Side-chain preferences of a nanobody against a bacterial response regulator receiver protein

The site considered here, on a bacterial response regulator receiver protein, poses a problem of mixed chemistry. Its largely helical surface sets aliphatic side chains among acidic and basic ones, so a binder has to cover nonpolar surface while accommodating charges of both signs. The binder is a nanobody of 122 residues. All structures and outcomes below are computed, and none has been tested experimentally.

Target sequence: MARIMIIDDSLVARMSLKACIPKDAGHELTEGNDGSVAIELYQSFKPDVTFMDLTMPGVDGIVALEAIRRLDPSARVIILTADIQRRTIERVTELGACAVVKKPPAKEAVLAELDKVLADGTKP

Starting nanobody sequence: QVQLQESGGGLVQPGGSLRLSCAASGFTFDAFLMSWVRQAPGEGREWVSSIDILSGSTYYDDSVKGRFTIARDNVKNTLYLLMDSLKSDDTAVYYCTTLIIDIRRRRAYTVWGQGTQVTVSS

A model of the two together, with the target as the first chain:
Amino acid sequence: MARIMIIDDSLVARMSLKACIPKDAGHELTEGNDGSVAIELYQSFKPDVTFMDLTMPGVDGIVALEAIRRLDPSARVIILTADIQRRTIERVTELGACAVVKKPPAKEAVLAELDKVLADGTKP
Amino acid sequence: QVQLQESGGGLVQPGGSLRLSCAASGFTFDAFLMSWVRQAPGEGREWVSSIDILSGSTYYDDSVKGRFTIARDNVKNTLYLLMDSLKSDDTAVYYCTTLIIDIRRRRAYTVWGQGTQVTVSS
Repeated sequence: MARIMIIDDSLVARMSLKACIPKDAGHELTEGNDGSVAIELYQSFKPDVTFMDLTMPGVDGIVALEAIRRLDPSARVIILTADIQRRTIERVTELGACAVVKKPPAKEAVLAELDKVLADGTKP
Repeated sequence: QVQLQESGGGLVQPGGSLRLSCAASGFTFDAFLMSWVRQAPGEGREWVSSIDILSGSTYYDDSVKGRFTIARDNVKNTLYLLMDSLKSDDTAVYYCTTLIIDIRRRRAYTVWGQGTQVTVSS
């Protein structure tokens, strides 16, 4: 069981990602549609893992990632992006992203990254 | 450029009250969120409460809900933490911090005060 936050400005993208997450595992999910919401929800929801898109109006995913990591250096953020340019991957890795998953995400890729994060951070 | 200075800490008996203040100088409109964070001796930092600068929305850790109130005076540029029903577990150094978002540079920064000691002892 984990607290999972999903941040993407596209409702369809959020629905697709939710479909990848096992419903029977007892996970608690919250959603947000921009980077400002992500930062606010991080404090109140206290997610174990965040899936976050990079491209959003206003506060984008790169700024939101940096902000969340400054608030909590142990934050576990998995970036979802169609932009797999080397420069972008280097930037988000430098800021502390746990992983980068290419959009549209394969269910197997989502589960693999979720399992890695939960194995590292699961408390008894 | 932003500087934060906390005050109002002290020694208080269990069940007592304190009001912490955080004076901000050099403040810009880039500030996104102001927070109180505490650290007990030998422990890591623990988030206590936050206020969103634009919306005024407030957030609290479960351990302080109903006992602590965060508030901001925009005229005085001062953040407050009103602490009631204090317990020995609340003993810590309390830090004021602000999260600054620079959208143009695509950066986020934090600024921290020096802290003020709160001691709750019988």

Residues are numbered sequentially along each chain, not by an antibody scheme. Each candidate changes the working design, meaning the best nanobody so far, and is compared with it.

1. A108->W, in CDR3, ranks far worse than the starting design. The alanine lies against target E66 and A67, with its backbone hydrogen-bonded to target E66 and R70. With tryptophan, no reliable binding pose emerges. Where the main chain approaches the target this closely, there is probably no room for an indole ring.

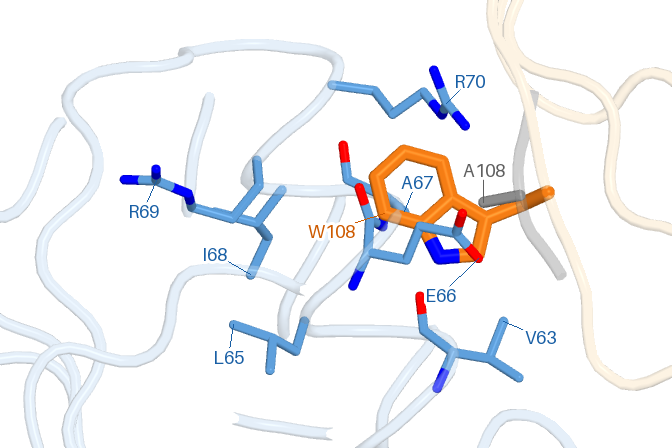
A108->W is laid onto the earlier pose near target E66, A67 and R70, with the old side chain gray, the new one orange and target residues blue. In every panel, a dashed line is a polar contact in that particular model; the text counts only contacts that most of the models share.

2. D52->I, in CDR2, scores above the starting design and is carried forward. The aspartate sits near the like charge of target E40, whereas isoleucine packs against that residue, and binder I103 gains a contact with target V59. Either the added packing or relief of repulsion could account for the gain, and this change alone cannot separate them.

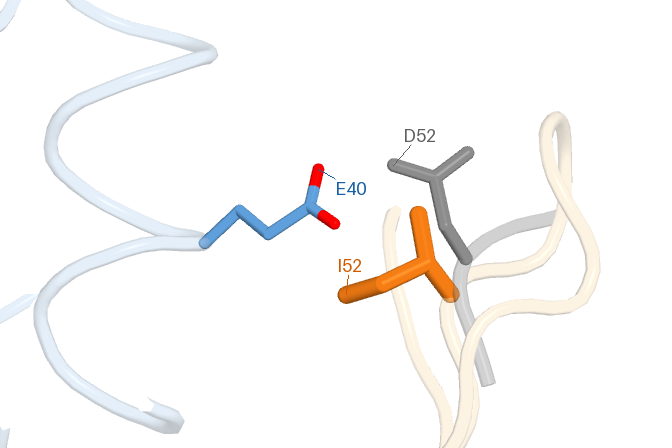
D52->I is shown beside target E40.

3. R106->L, in CDR3, lowers predicted affinity. Leucine preserves the arginine's contact with target V63 but cannot replace its salt bridge to target D60. The hydrogen bond from binder W47 to target Q43 also disappears. Nonpolar contact alone seems insufficient here, and arginine stays.

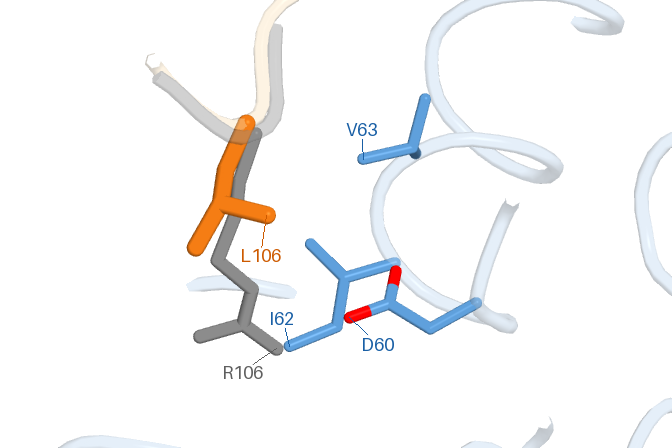
R106->L is shown with target D60, I62 and V63.

4. Y59->K, in CDR2, scores far below the working design. Tyrosine hydrogen-bonds to target E40 and rests against target E40, Q43 and S44. The lysine variant adopts a different pose, in which K59 forms a salt bridge with target D60. That ion pair apparently does not make up for losing the arrangement that the aromatic ring supports.

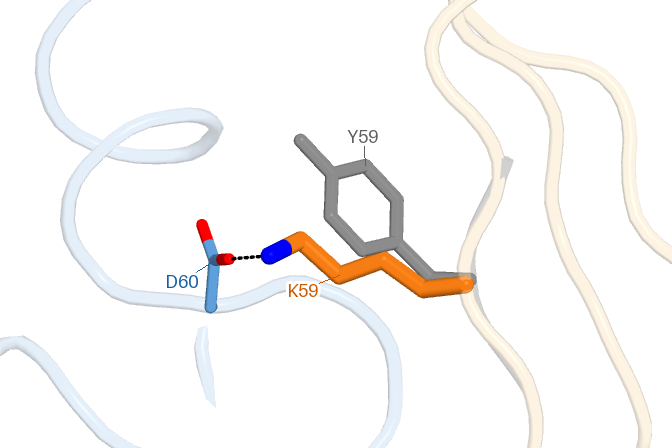
Y59->K is shown near target D60, with the old binder laid onto the new pose.

5. A108->K is expected to hurt binding greatly. The variant cannot be placed on the target with confidence, so nothing can be said to replace alanine's contacts with target E66, A67 and R70. Lysine could in principle pair with the glutamate, but its length probably prevents the close approach of the backbone.

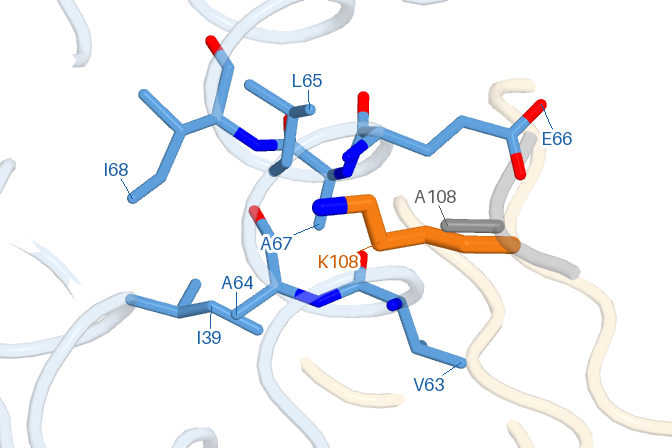
A108->K is laid onto the earlier pose near target V63, E66 and A67.

6. T110->L, in CDR3, ranks far better and enters the working design. Threonine only grazes target R70, while leucine packs against both R70 and the neighbouring target L71. The likely benefit is hydrophobic: the carbon chain of an arginine and an adjacent leucine together offer a surface suited to a larger aliphatic partner.

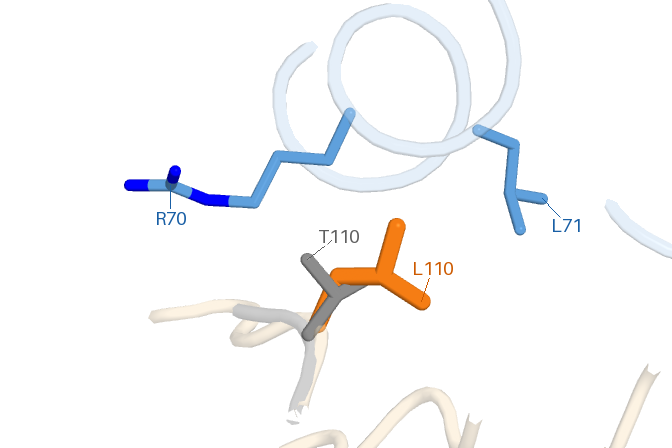
T110->L is shown with target R70 and L71.

7. I101->L, in CDR3, leaves predicted affinity about the same, and isoleucine is retained. Leucine keeps the contact with target V63 and also reaches target I39 and V59, while binder Y59 loses its packing against target Q43. Touching more residues does not necessarily improve a design, and either isomer appears to serve this patch.

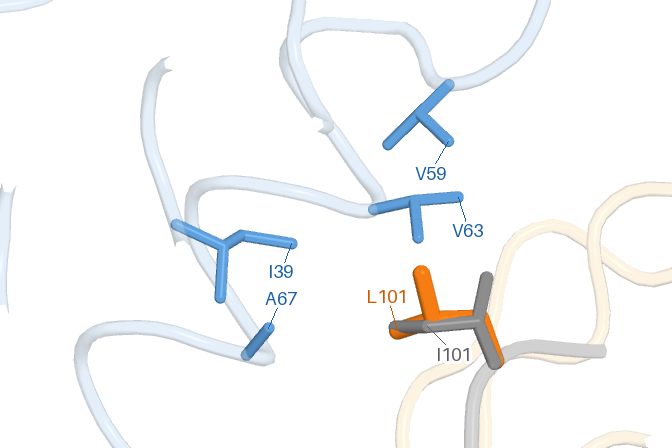
I101->L is shown among target I39, V59, V63 and A67.

8. L33->V in CDR1, S57->H in CDR2 and I101->W in CDR3 together score far below the working design. Beforehand, L33 contacts target Q43 and L71, S57 brushes target E40, and I101 meets target V63. Afterwards there is no dependable pose. Crowding by tryptophan is plausible, but the loss cannot be assigned to any one change.

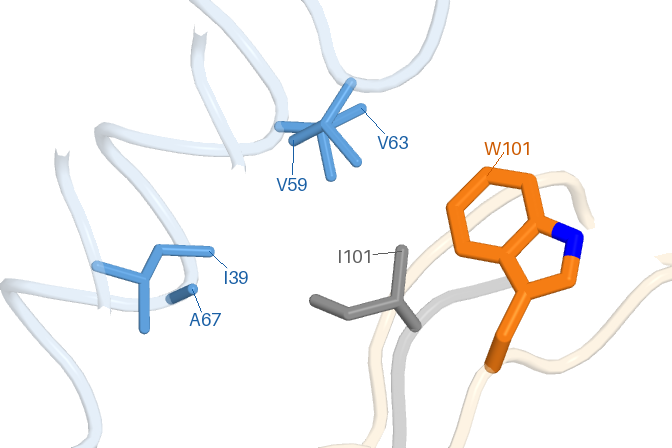
I101->W is laid onto the earlier pose near target I39, V59, V63 and A67.

9. I52->E ranks about level with the working design, which keeps isoleucine. Glutamate returns a negative charge to the vicinity of target E40 but, like isoleucine, packs against it. Binder F32 gains contact with that same residue, while binder W47 and Y59 lose their hydrogen bonds to target Q43 and E40, respectively. Tolerance of an acid suggests that the earlier gain over aspartate owes more to packing than to charge removal.

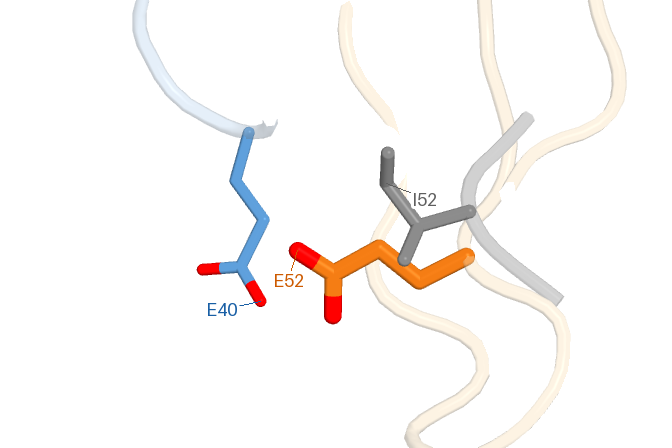
I52->E is shown beside target E40.

10. With A108->H, predicted affinity is far lower. Alanine's close fit against target E66 and A67, with its backbone hydrogen bonds, again gives way to a complex whose pose is uncertain. Histidine, lysine and tryptophan differ chemically but are all much larger than alanine, which points to size as the constraint.

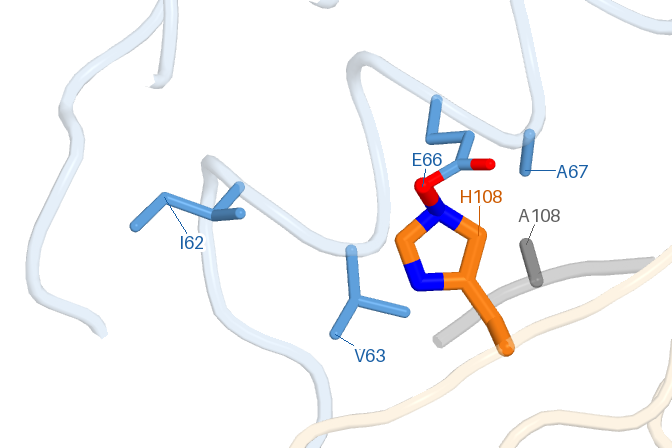
A108->H is shown with target V63, E66 and A67.

11. R107->N, in CDR3, ranks worse. Arginine forms a salt bridge with target E66, although it lies near the positive target residues R70 and R91. Asparagine makes only glancing contact with target V63 and E66, and binder I101 loses its packing against target V63. The salt bridge seems to be worth more than the nearby repulsion costs.

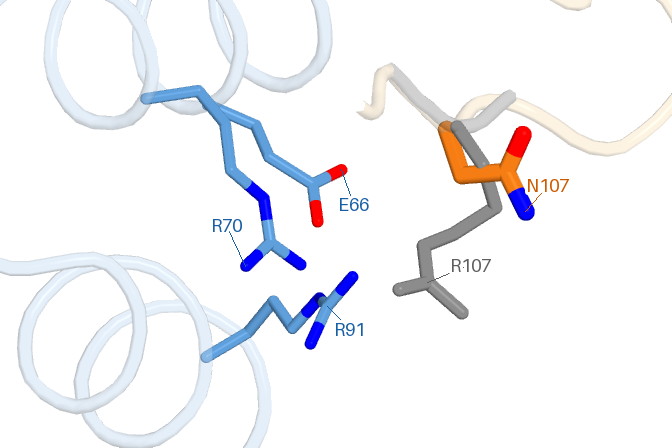
R107->N is shown with target E66, R70 and R91.

12. L110->I is expected neither to help nor to hurt appreciably, so leucine remains. Both side chains lie against target R70 and L71. The position appears to need an aliphatic group of about this size, with little regard to where it branches.

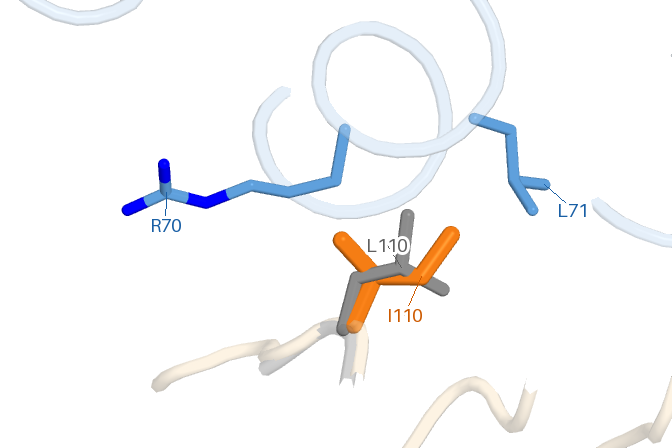
L110->I is shown beside target R70 and L71.

13. I52->Y, combined with I103->T and L110->E in CDR3, ranks far worse. Tyrosine keeps the contact with target E40 and adds packing and a hydrogen bond to target Q43. Threonine retains a faint contact with target G58 but not with V59, and glutamate still meets target R70 but no longer L71. Elsewhere, binder S57 gains a hydrogen bond to target E40, while binder W47 loses its hydrogen bond to target Q43 and its packing against target K46. Losing the nonpolar contact at binder position 110 is a plausible cause, though the combination does not isolate it.

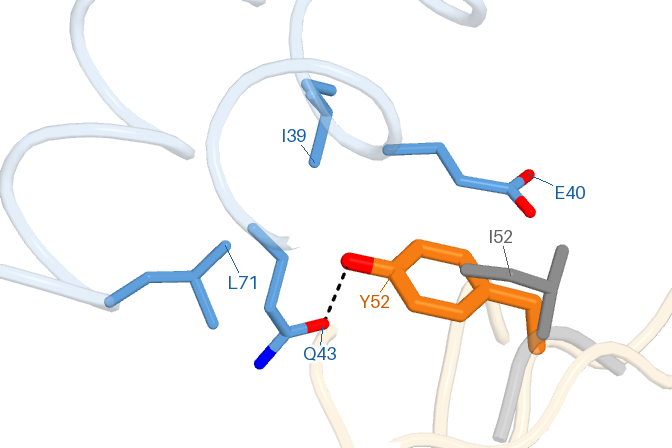
I52->Y is shown with target I39, E40, Q43 and L71.

14. S57->Y, with I103->Y and Y109->Q in CDR3, gives higher predicted affinity, and all three changes are carried forward. Y103 packs against target V59, where isoleucine only skims target G58 and V59. Y57 has no persistent contact in place of serine's slight one with target E40, and position 109 stays at the margin of target R70. Binder F32, W47 and Y59 gain packing against target E40, S44 and L41, respectively. Meanwhile, binder L33 loses contact with target L71, and binder W47 loses its hydrogen bond to target Q43 and its contact with target K46. The ring at position 103 may contribute, but the gain belongs to the set.

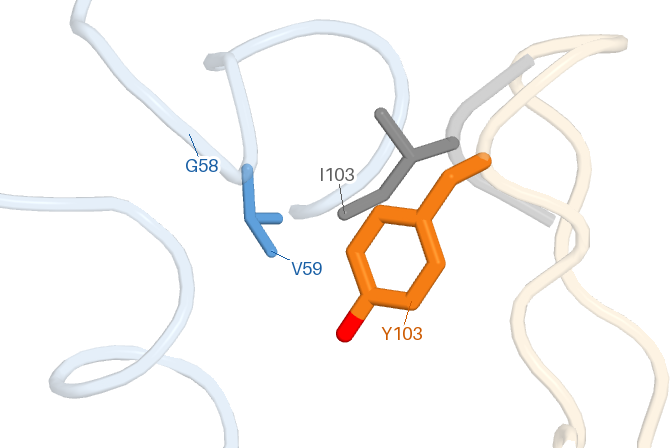
I103->Y is shown beside target G58 and V59.

15. I52->Y, now made alone, scores below the working design. Tyrosine packs against target E40 as isoleucine does and adds a hydrogen bond to its backbone, and binder Y59 also gains a hydrogen bond to that residue. However, binder F32 and Y59 lose their packing against target E40 and L41, respectively. The larger ring may disturb its neighbours by more than the new hydrogen bonds repay.

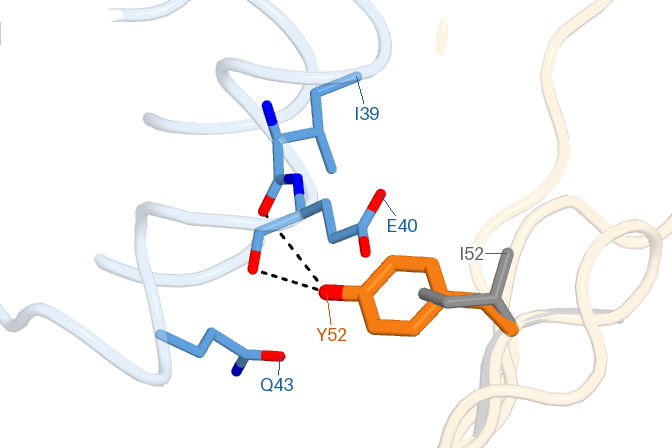
I52->Y is shown with target I39, E40 and Q43.

The best design overall is candidate 14, which carries D52->I, S57->Y, I103->Y, Y109->Q and T110->L. It ranks far better than the starting design, and its interface is predicted with confidence.

Final nanobody sequence: QVQLQESGGGLVQPGGSLRLSCAASGFTFDAFLMSWVRQAPGEGREWVSSIIILSGYTYYDDSVKGRFTIARDNVKNTLYLLMDSLKSDDTAVYYCTTLIIDYRRRRAQLVWGQGTQVTVSS

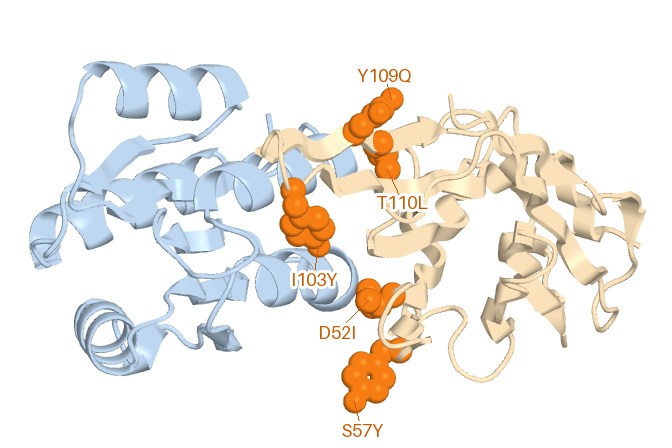
The whole final complex is shown with the target pale blue, the binder pale orange and the side chains that differ from the start as orange spheres.

Against this target, the predictions favor a CDR3 that combines nonpolar packing with salt bridges. Leucine or isoleucine at binder position 110 covers target R70 and L71, and either residue at binder position 101 covers target V63. Binder L99 lies against target A67 and L71, and binder Y103 against target V59, although neither is varied alone. Binder R106 and R107 pair with target D60 and E66, and each is preferred to the neutral replacement tried. Binder position 108 is best left as alanine, probably so that its backbone can reach target E66 and R70.

Outside CDR3, the predictions favor a medium-sized side chain at binder position 52 that packs against target E40, and tyrosine over lysine at binder position 59, beside target L41 and S44. Binder F32 and W47 add packing, binder S50 hydrogen-bonds to target Q43, and binder D61 pairs with target K46, though no alternatives are compared at these positions. The changes to avoid are those that add bulk at binder position 108, remove either arginine salt bridge, or trade established packing for a new polar contact.